The target was the Arabidopsis thaliana WD repeat-containing protein DWA2, with the sequence: MQGGSSGIGYGLKYQARCISDVKADRDHTSFLTGTLSLKEENEVHLLRLSSGGSELLCEGLFSHPNEIWDLASSPFDQRIFSTVFSTGDSYGAAIWQIPEPYGQSNSSTLECVASLDAHVGKINCVLWCPSGNSDKLISMDEQNLVFWSLDSSKKSAEVLSKESAGMRHSLSGGAWNPHDVNSVAATSESSIQFWDLRTMKKNNSIERAHVRNVDYNLKREHILVSADDESGIHLWDLRKTKFPVQELPGHTHWTWAVRCNPEYEELILSVGTDSAVNLWFASASSEHKTSESPVEASRQRVNPLLNSYTDYEDSVYGLAWSSREPWIFASLSYDGRVVIESVKPFLPRR

The starting binder was a 115-residue nanobody, with the sequence: QLQLVESGGGLVQAGGSLRLSCTASGHTYPMGWFRQGPGKEREFVAHINPSGGMTYYADSVKGRFTISRDNAKNTLYLQMNSLKSEDTAVYYCAAEGWFYGLDYWGKGTRVTVSS

Predicted starting complex, target first:
Amino acid sequence: MQGGSSGIGYGLKYQARCISDVKADRDHTSFLTGTLSLKEENEVHLLRLSSGGSELLCEGLFSHPNEIWDLASSPFDQRIFSTVFSTGDSYGAAIWQIPEPYGQSNSSTLECVASLDAHVGKINCVLWCPSGNSDKLISMDEQNLVFWSLDSSKKSAEVLSKESAGMRHSLSGGAWNPHDVNSVAATSESSIQFWDLRTMKKNNSIERAHVRNVDYNLKREHILVSADDESGIHLWDLRKTKFPVQELPGHTHWTWAVRCNPEYEELILSVGTDSAVNLWFASASSEHKTSESPVEASRQRVNPLLNSYTDYEDSVYGLAWSSREPWIFASLSYDGRVVIESVKPFLPRR
Amino acid sequence: QLQLVESGGGLVQAGGSLRLSCTASGHTYPMGWFRQGPGKEREFVAHINPSGGMTYYADSVKGRFTISRDNAKNTLYLQMNSLKSEDTAVYYCAAEGWFYGLDYWGKGTRVTVSS
Repeated sequence: MQGGSSGIGYGLKYQARCISDVKADRDHTSFLTGTLSLKEENEVHLLRLSSGGSELLCEGLFSHPNEIWDLASSPFDQRIFSTVFSTGDSYGAAIWQIPEPYGQSNSSTLECVASLDAHVGKINCVLWCPSGNSDKLISMDEQNLVFWSLDSSKKSAEVLSKESAGMRHSLSGGAWNPHDVNSVAATSESSIQFWDLRTMKKNNSIERAHVRNVDYNLKREHILVSADDESGIHLWDLRKTKFPVQELPGHTHWTWAVRCNPEYEELILSVGTDSAVNLWFASASSEHKTSESPVEASRQRVNPLLNSYTDYEDSVYGLAWSSREPWIFASLSYDGRVVIESVKPFLPRR
Repeated sequence: QLQLVESGGGLVQAGGSLRLSCTASGHTYPMGWFRQGPGKEREFVAHINPSGGMTYYADSVKGRFTISRDNAKNTLYLQMNSLKSEDTAVYYCAAEGWFYGLDYWGKGTRVTVSS
């Protein structure tokens, strides 16, 4: 069922690649997004869904000195976020603070809290600790993971540890396990690696080439979803990783991002360079119902697609569920179009 | 891994035209053209999405240059019309790679516009 034309739109002036849910905003459904203008100046927009849910309002417009390739809001402080950005021939990362007053159509200058400068290589991502300790983060370059402690009051970030992933690994991103703050999944050219932050060592891996994105299920502590360029979307039970527990077709070109719903464990969104957003139903039967019936597993694979949103002119790169209103998601296409959709018609019965 | 090979550069009179080509393995990459003039930093010229349906241009070339692709031939094109002396540069083909950013670059093809 096509539903993309019914969404709420917001237009960035420039090309864009990234959008993040502002999880720490308990009062509003809000998103941060940043431009990837191939010109000199770039922007960060703070967007708020109106109380009636009928429009997306810009509550903050901030200059950013560089092209923004990735952006992530702190899960515990609505004013704090990270960017990964170009610095000429390389990429850097920094932590920013939105000036007060937050959310009042602010256009003041962002304050740089810290630069993540412990890297020799190109920084590819920044991950925020999802629970337990709100001042911890991981940054990755192609060869190294750096574990940081952020002190917003001192405007500093301190390296807690740093470790090499090895010469044959080209780290590209990852996800922090929300069920185990000591565990991080890192994607590389040839594998998904699982790191223990207490030891800074890899303790498991899944061999799979060109994984672009991974995400943990927030309700099922052993389920990880992955998206790769060749074979689509796979669900993994991390207790037994020899084979995926479910496969979803993904997209007709690169599946760029995949996101598990924060409340409805069966719902997965994906976006792709085929200009589509796909909503999937993936049964959480991997552990509790996996041996009940091979037919049920096959049936899930045959028709897991609930909806496809195709009213986009360019590749869709950005994707975020709202944690506050988990039936709401934002998508972002390269031409700078943000679209808000509701998946209420597809919610599983409870 | 991905190899990008540009061709089509040369000497041309102001007001003239040239067509640059770039051959690439894997015809579906997001791709673009950049240029570096004498004593200048590399600058963006044009970008095209994997399907070829969306194109983006620097203000200095809008209306004069056209980026296109033929995915069956694994080839990216830049049609340059109404050339000016300030278009003199080495033109580079670039493609987005495995992770964020333009990871693959050709060696460039020189365009000289004489007045």

The site combined strands and loops of DWA2, where aromatic residues such as W69, W254, W256 and Y334 lay among charged ones such as R17, K122, D229 and D314. Residues are numbered sequentially along each chain, not by an antibody scheme. All structures and binding outcomes described here were predicted by computation, and none was measured. Each mutant was made from, and compared with, the best design so far, called the working design.

Mutation of Y to D at position 100 was predicted to weaken binding greatly. The tyrosine had rested against target W69, D70 and W256, whereas the mutant could not be placed reliably. A short, charged side chain was probably a poor substitute for a ring between tryptophans and beside another aspartate.

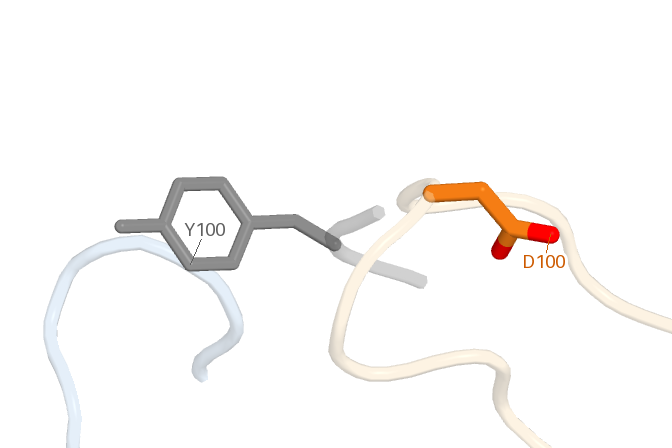
Y to D at position 100, with the old binder laid onto the new pose, the old side chain gray and the new orange; target residues, otherwise blue, are too distant to be drawn. The close-ups each come from a single predicted structure, whose polar contacts are dashed; a bond that most other predictions lack is treated as absent in the text.

Changing Y to V at position 29 was predicted to be severely damaging. The tyrosine had lain against target W254, and with valine no dependable binding arrangement emerged. Valine is hydrophobic but may have lacked the reach and flat face needed to cover a tryptophan.

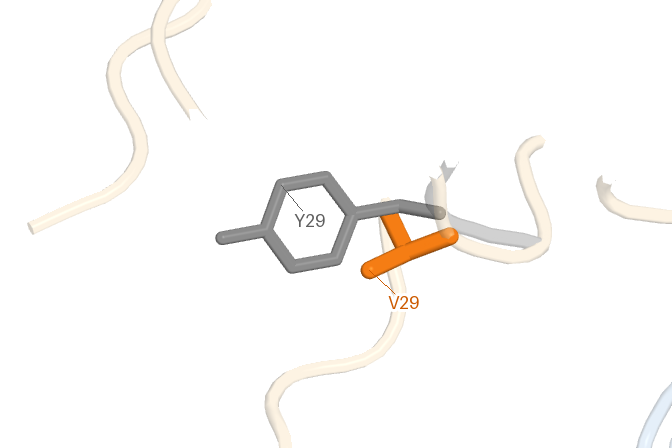
Y to V at position 29, with the old binder laid onto the new pose and no target residue near enough to be drawn.

The mutation P to Q at position 30 was predicted to be tolerated, with little change in binding. Proline had touched target W254, while glutamine hydrogen-bonded to target Y317 and met Y334. Binder H27 gained contacts with target D229 and W254, but binder T28 and P50 left target H253. These changes may have cancelled out, and the starting sequence remained the working design.

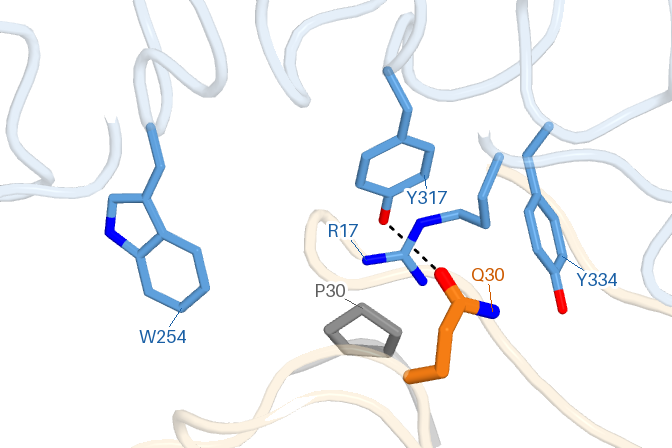
P to Q at position 30, with target R17, W254, Y317 and Y334.

With P to E at position 30, the nanobody was predicted to bind much more tightly, and this mutant became the working design. Glutamate exchanged the contact with target W254 for packing against Y317 and Y334 and a hydrogen bond to Y317. The pose shifted, binder H27 engaged target D229 and W254, and binder T28 and F44 lost target H253 and L38, respectively. The contacts did not explain the large advantage over glutamine, which had made similar ones, especially as glutamate lay near the like charge of target D314.

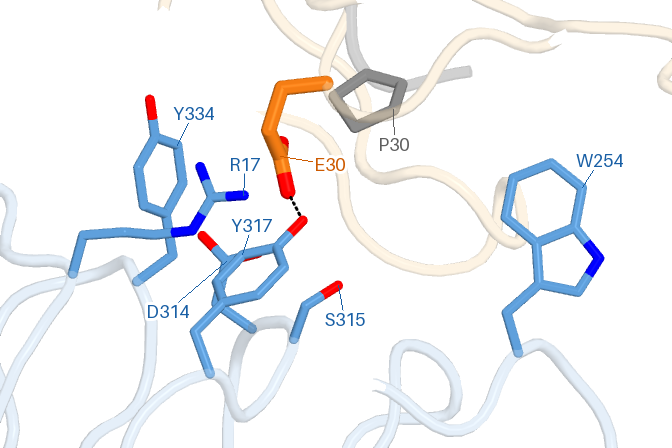
P to E at position 30, with target R17, W254, D314, S315, Y317 and Y334.

Combining H to Y at position 27 with H to M at position 47 left predicted binding about the same, and neither was retained. Tyrosine preserved the packing against target H210, D229 and W254, but hydrogen-bonded to H210 and E230 instead of D229. Methionine lost the histidine's contact with target Y334 and found no lasting partner. Either mutation could have masked the effect of the other.

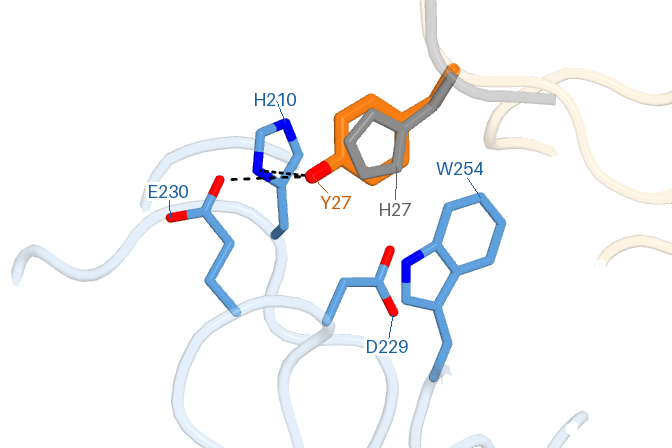
H to Y at position 27, with target H210, D229, E230 and W254.

The mutant carrying Y to K at position 29 was predicted to bind far more weakly. In the working design, the tyrosine hydrogen-bonded to target R212 and D229 and lay against W254 and W256; the lysine mutant had no trustworthy pose. Together with the valine result, this suggested that neither hydrophobicity nor length could replace a ring bearing a hydroxyl group.

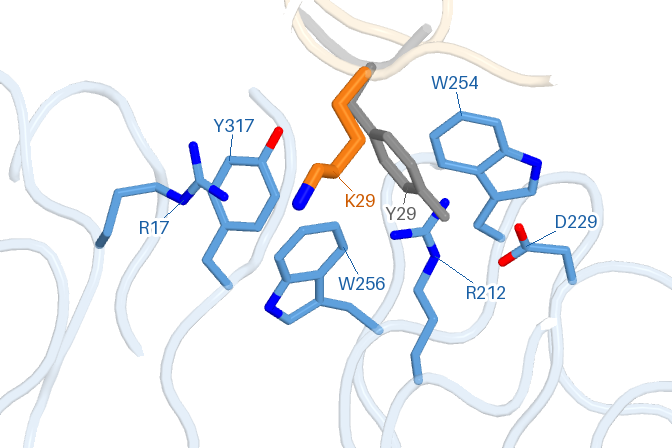
Y to K at position 29, with target R17, R212, D229, W254, W256 and Y317.

Together, H to R at position 27 and M to S at position 54 were predicted to strengthen binding, and both entered the working design. Arginine still touched target H210 and W254 and now formed salt bridges with D229 and E230, an acidic pair suited to a long, positive side chain. Methionine had rested on target E313 and D314, whereas serine kept the D314 contact and hydrogen-bonded to the E313 backbone. Neither mutation was tested alone, so the gain belonged to the pair.

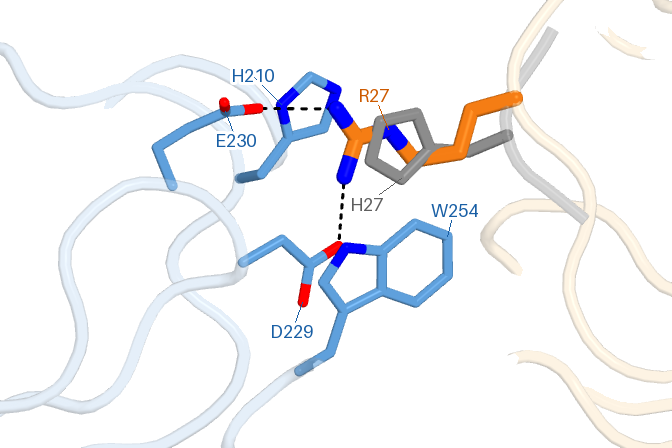
H to R at position 27, with target H210, D229, E230 and W254.

A mutant with H to Q at position 47 and D to F at position 103 was predicted to bind about as well as the working design, which it did not replace. Glutamine turned the packing against target Y334 into a hydrogen bond. Phenylalanine gave up the aspartate's salt bridge to target K122 and made no consistent contact. That bridge was perhaps dispensable, or offset by new bonds, including one from binder N49 to target D314.

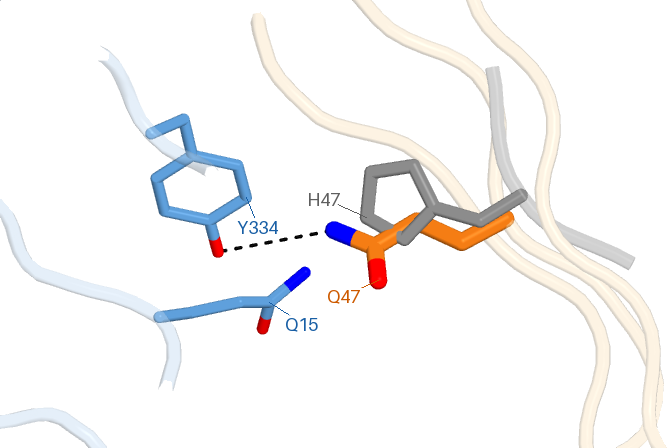
H to Q at position 47, with target Q15 and Y334.

Pairing H to Q at position 47 with E to W at position 96 was predicted to be highly damaging. The histidine had touched target Y334 and the glutamate had formed a salt bridge with target R17, but the mutant could not be positioned with confidence. Because the glutamine had been tolerated in the previous pair, the likelier cause was the bulky, uncharged tryptophan.

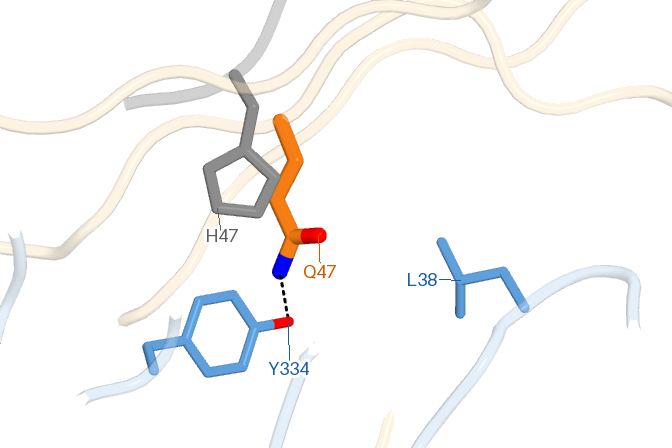
H to Q at position 47, with target L38 and Y334.

The combination of H to R at position 47 and F to S at position 99 was predicted to be advantageous and was carried into the working design. Arginine maintained the contact with target Y334, reached Q15 and formed a salt bridge with D314. Phenylalanine had packed against target K122, N124, E142 and S170, while serine only grazed the first three. Meanwhile, binder Y100 gained a contact with target V84 and a hydrogen bond to the I123 backbone. The new charge pair, extra room for that tyrosine, or both may have contributed.

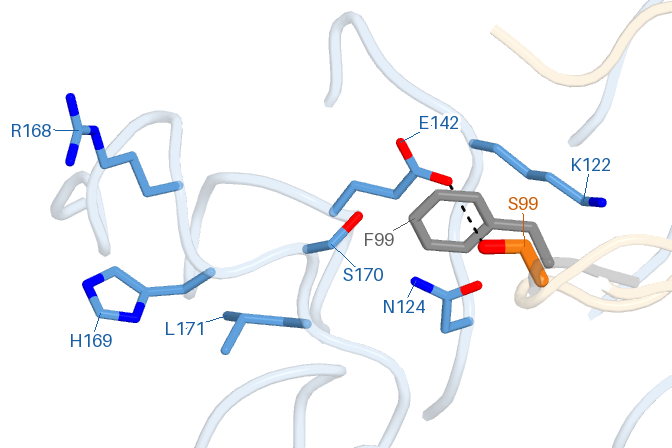
F to S at position 99, with target residues including K122, N124, E142 and S170.

Introducing P to L at position 50 with G to L at position 101 was predicted to weaken binding sharply. Proline had sat against target W254 and T273, and glycine had just brushed target W69 and K122. No reliable pose was found for the mutant. The leucines may have crowded the interface or altered loop shape, but their effects could not be separated.

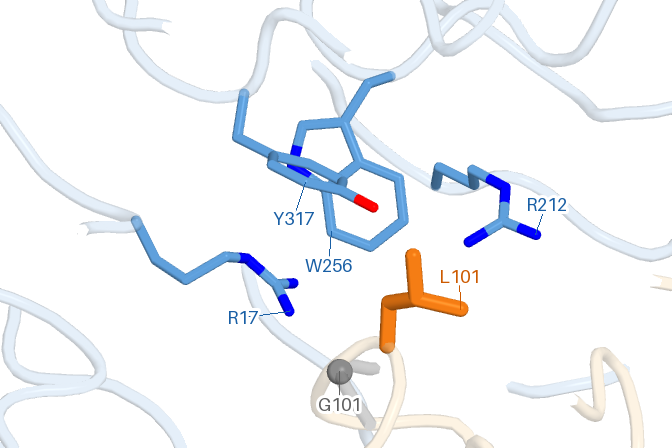
G to L at position 101, with the old binder laid onto the new pose, and target R17, R212, W256 and Y317.

For S to F at position 99 with G to P at position 101, the prediction was much weaker binding. Both old residues had made only glancing contacts. Phenylalanine now lay against target E142, S170, L171 and S172, and proline against target L36, W69 and Y91, while binder R27, R47 and W98 each lost an interaction. The added packing did not account for the outcome. Proline may have distorted the loop, although the restored phenylalanine could also have played a part.

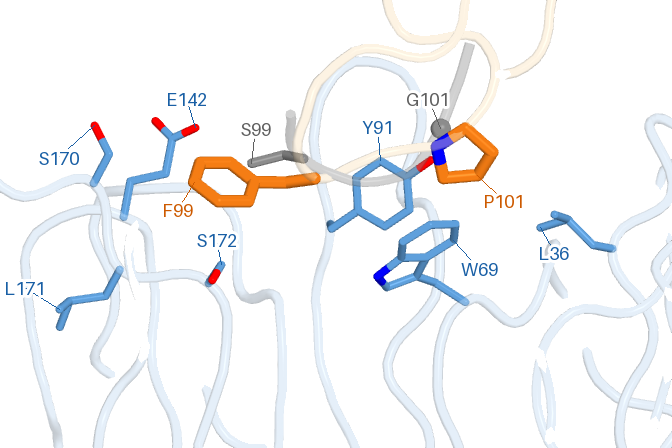
S to F at position 99 and G to P at position 101, with target L36, W69, Y91, E142, S170, L171 and S172.

Mutation of W to V at position 98 was predicted to weaken binding. Tryptophan had spread across target S172, S188, E189, H210, V211 and R212 and hydrogen-bonded to the S170 backbone. Valine retained only the E189 contact and a main-chain hydrogen bond to R212, and was probably too small to cover this surface.

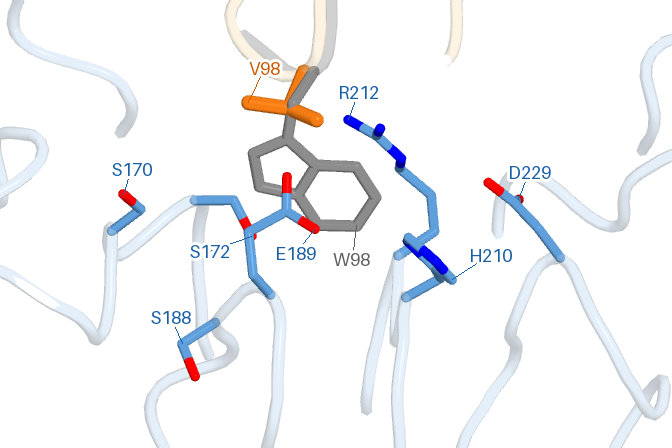
W to V at position 98, with target S170, S172, S188, E189, H210, R212 and D229.

Changing R to N at position 27 was predicted to be roughly neutral, and arginine stayed in the working design. Asparagine lost the salt bridges to target D229 and E230 and the contact with H210, and scarcely reached W254. Binder Y29 and Y100 gained packing against target D229 and S86, respectively. Either these contacts compensated, or the salt bridges contributed less than their appearance suggested.

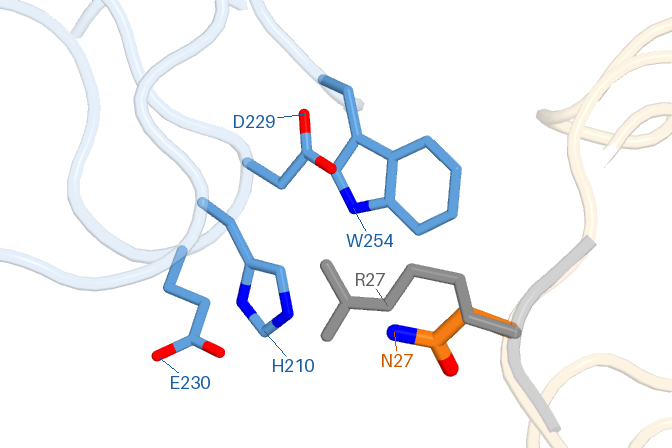
R to N at position 27, with target H210, D229, E230 and W254.

The best design overall carried H to R at position 27, P to E at position 30, H to R at position 47, M to S at position 54 and F to S at position 99. It was predicted to bind much more tightly than the starting nanobody, through a confidently modelled interface.

Its sequence was: QLQLVESGGGLVQAGGSLRLSCTASGRTYEMGWFRQGPGKEREFVARINPSGGSTYYADSVKGRFTISRDNAKNTLYLQMNSLKSEDTAVYYCAAEGWSYGLDYWGKGTRVTVSS

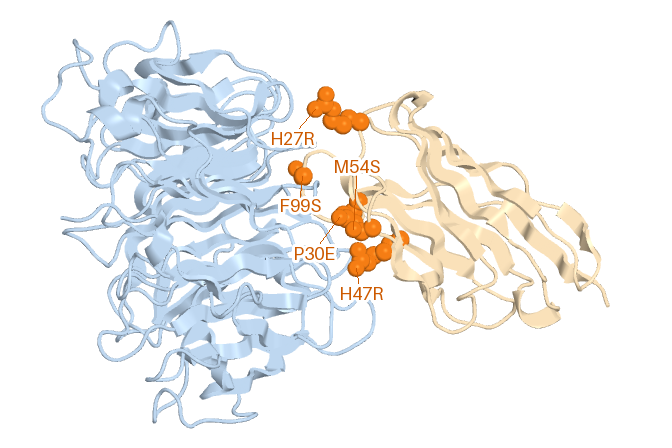
The whole final complex, with the target pale blue, the binder pale orange and the side chains that differ from the start as orange spheres.

Overall, the predictions favored large aromatic side chains at three binder positions: Y29 against target W254 and W256, W98 across the surface around target E189 and R212, and Y100 against target W69, V84 and K122. They also favored glutamate at position 30, beside target Y317 and Y334, the only gain traced to a single mutation. Evidence from paired mutations supported binder E96 opposite target R17, binder R47 opposite target D314, and small polar serines at positions 54 and 99. Position 27 was permissive, and position 103 appeared to be so. The changes to avoid, according to the predictions, were small or charged replacements for the three aromatic residues and, less certainly, bulk at position 96, leucine at position 50, and a large or rigid residue in place of binder G101.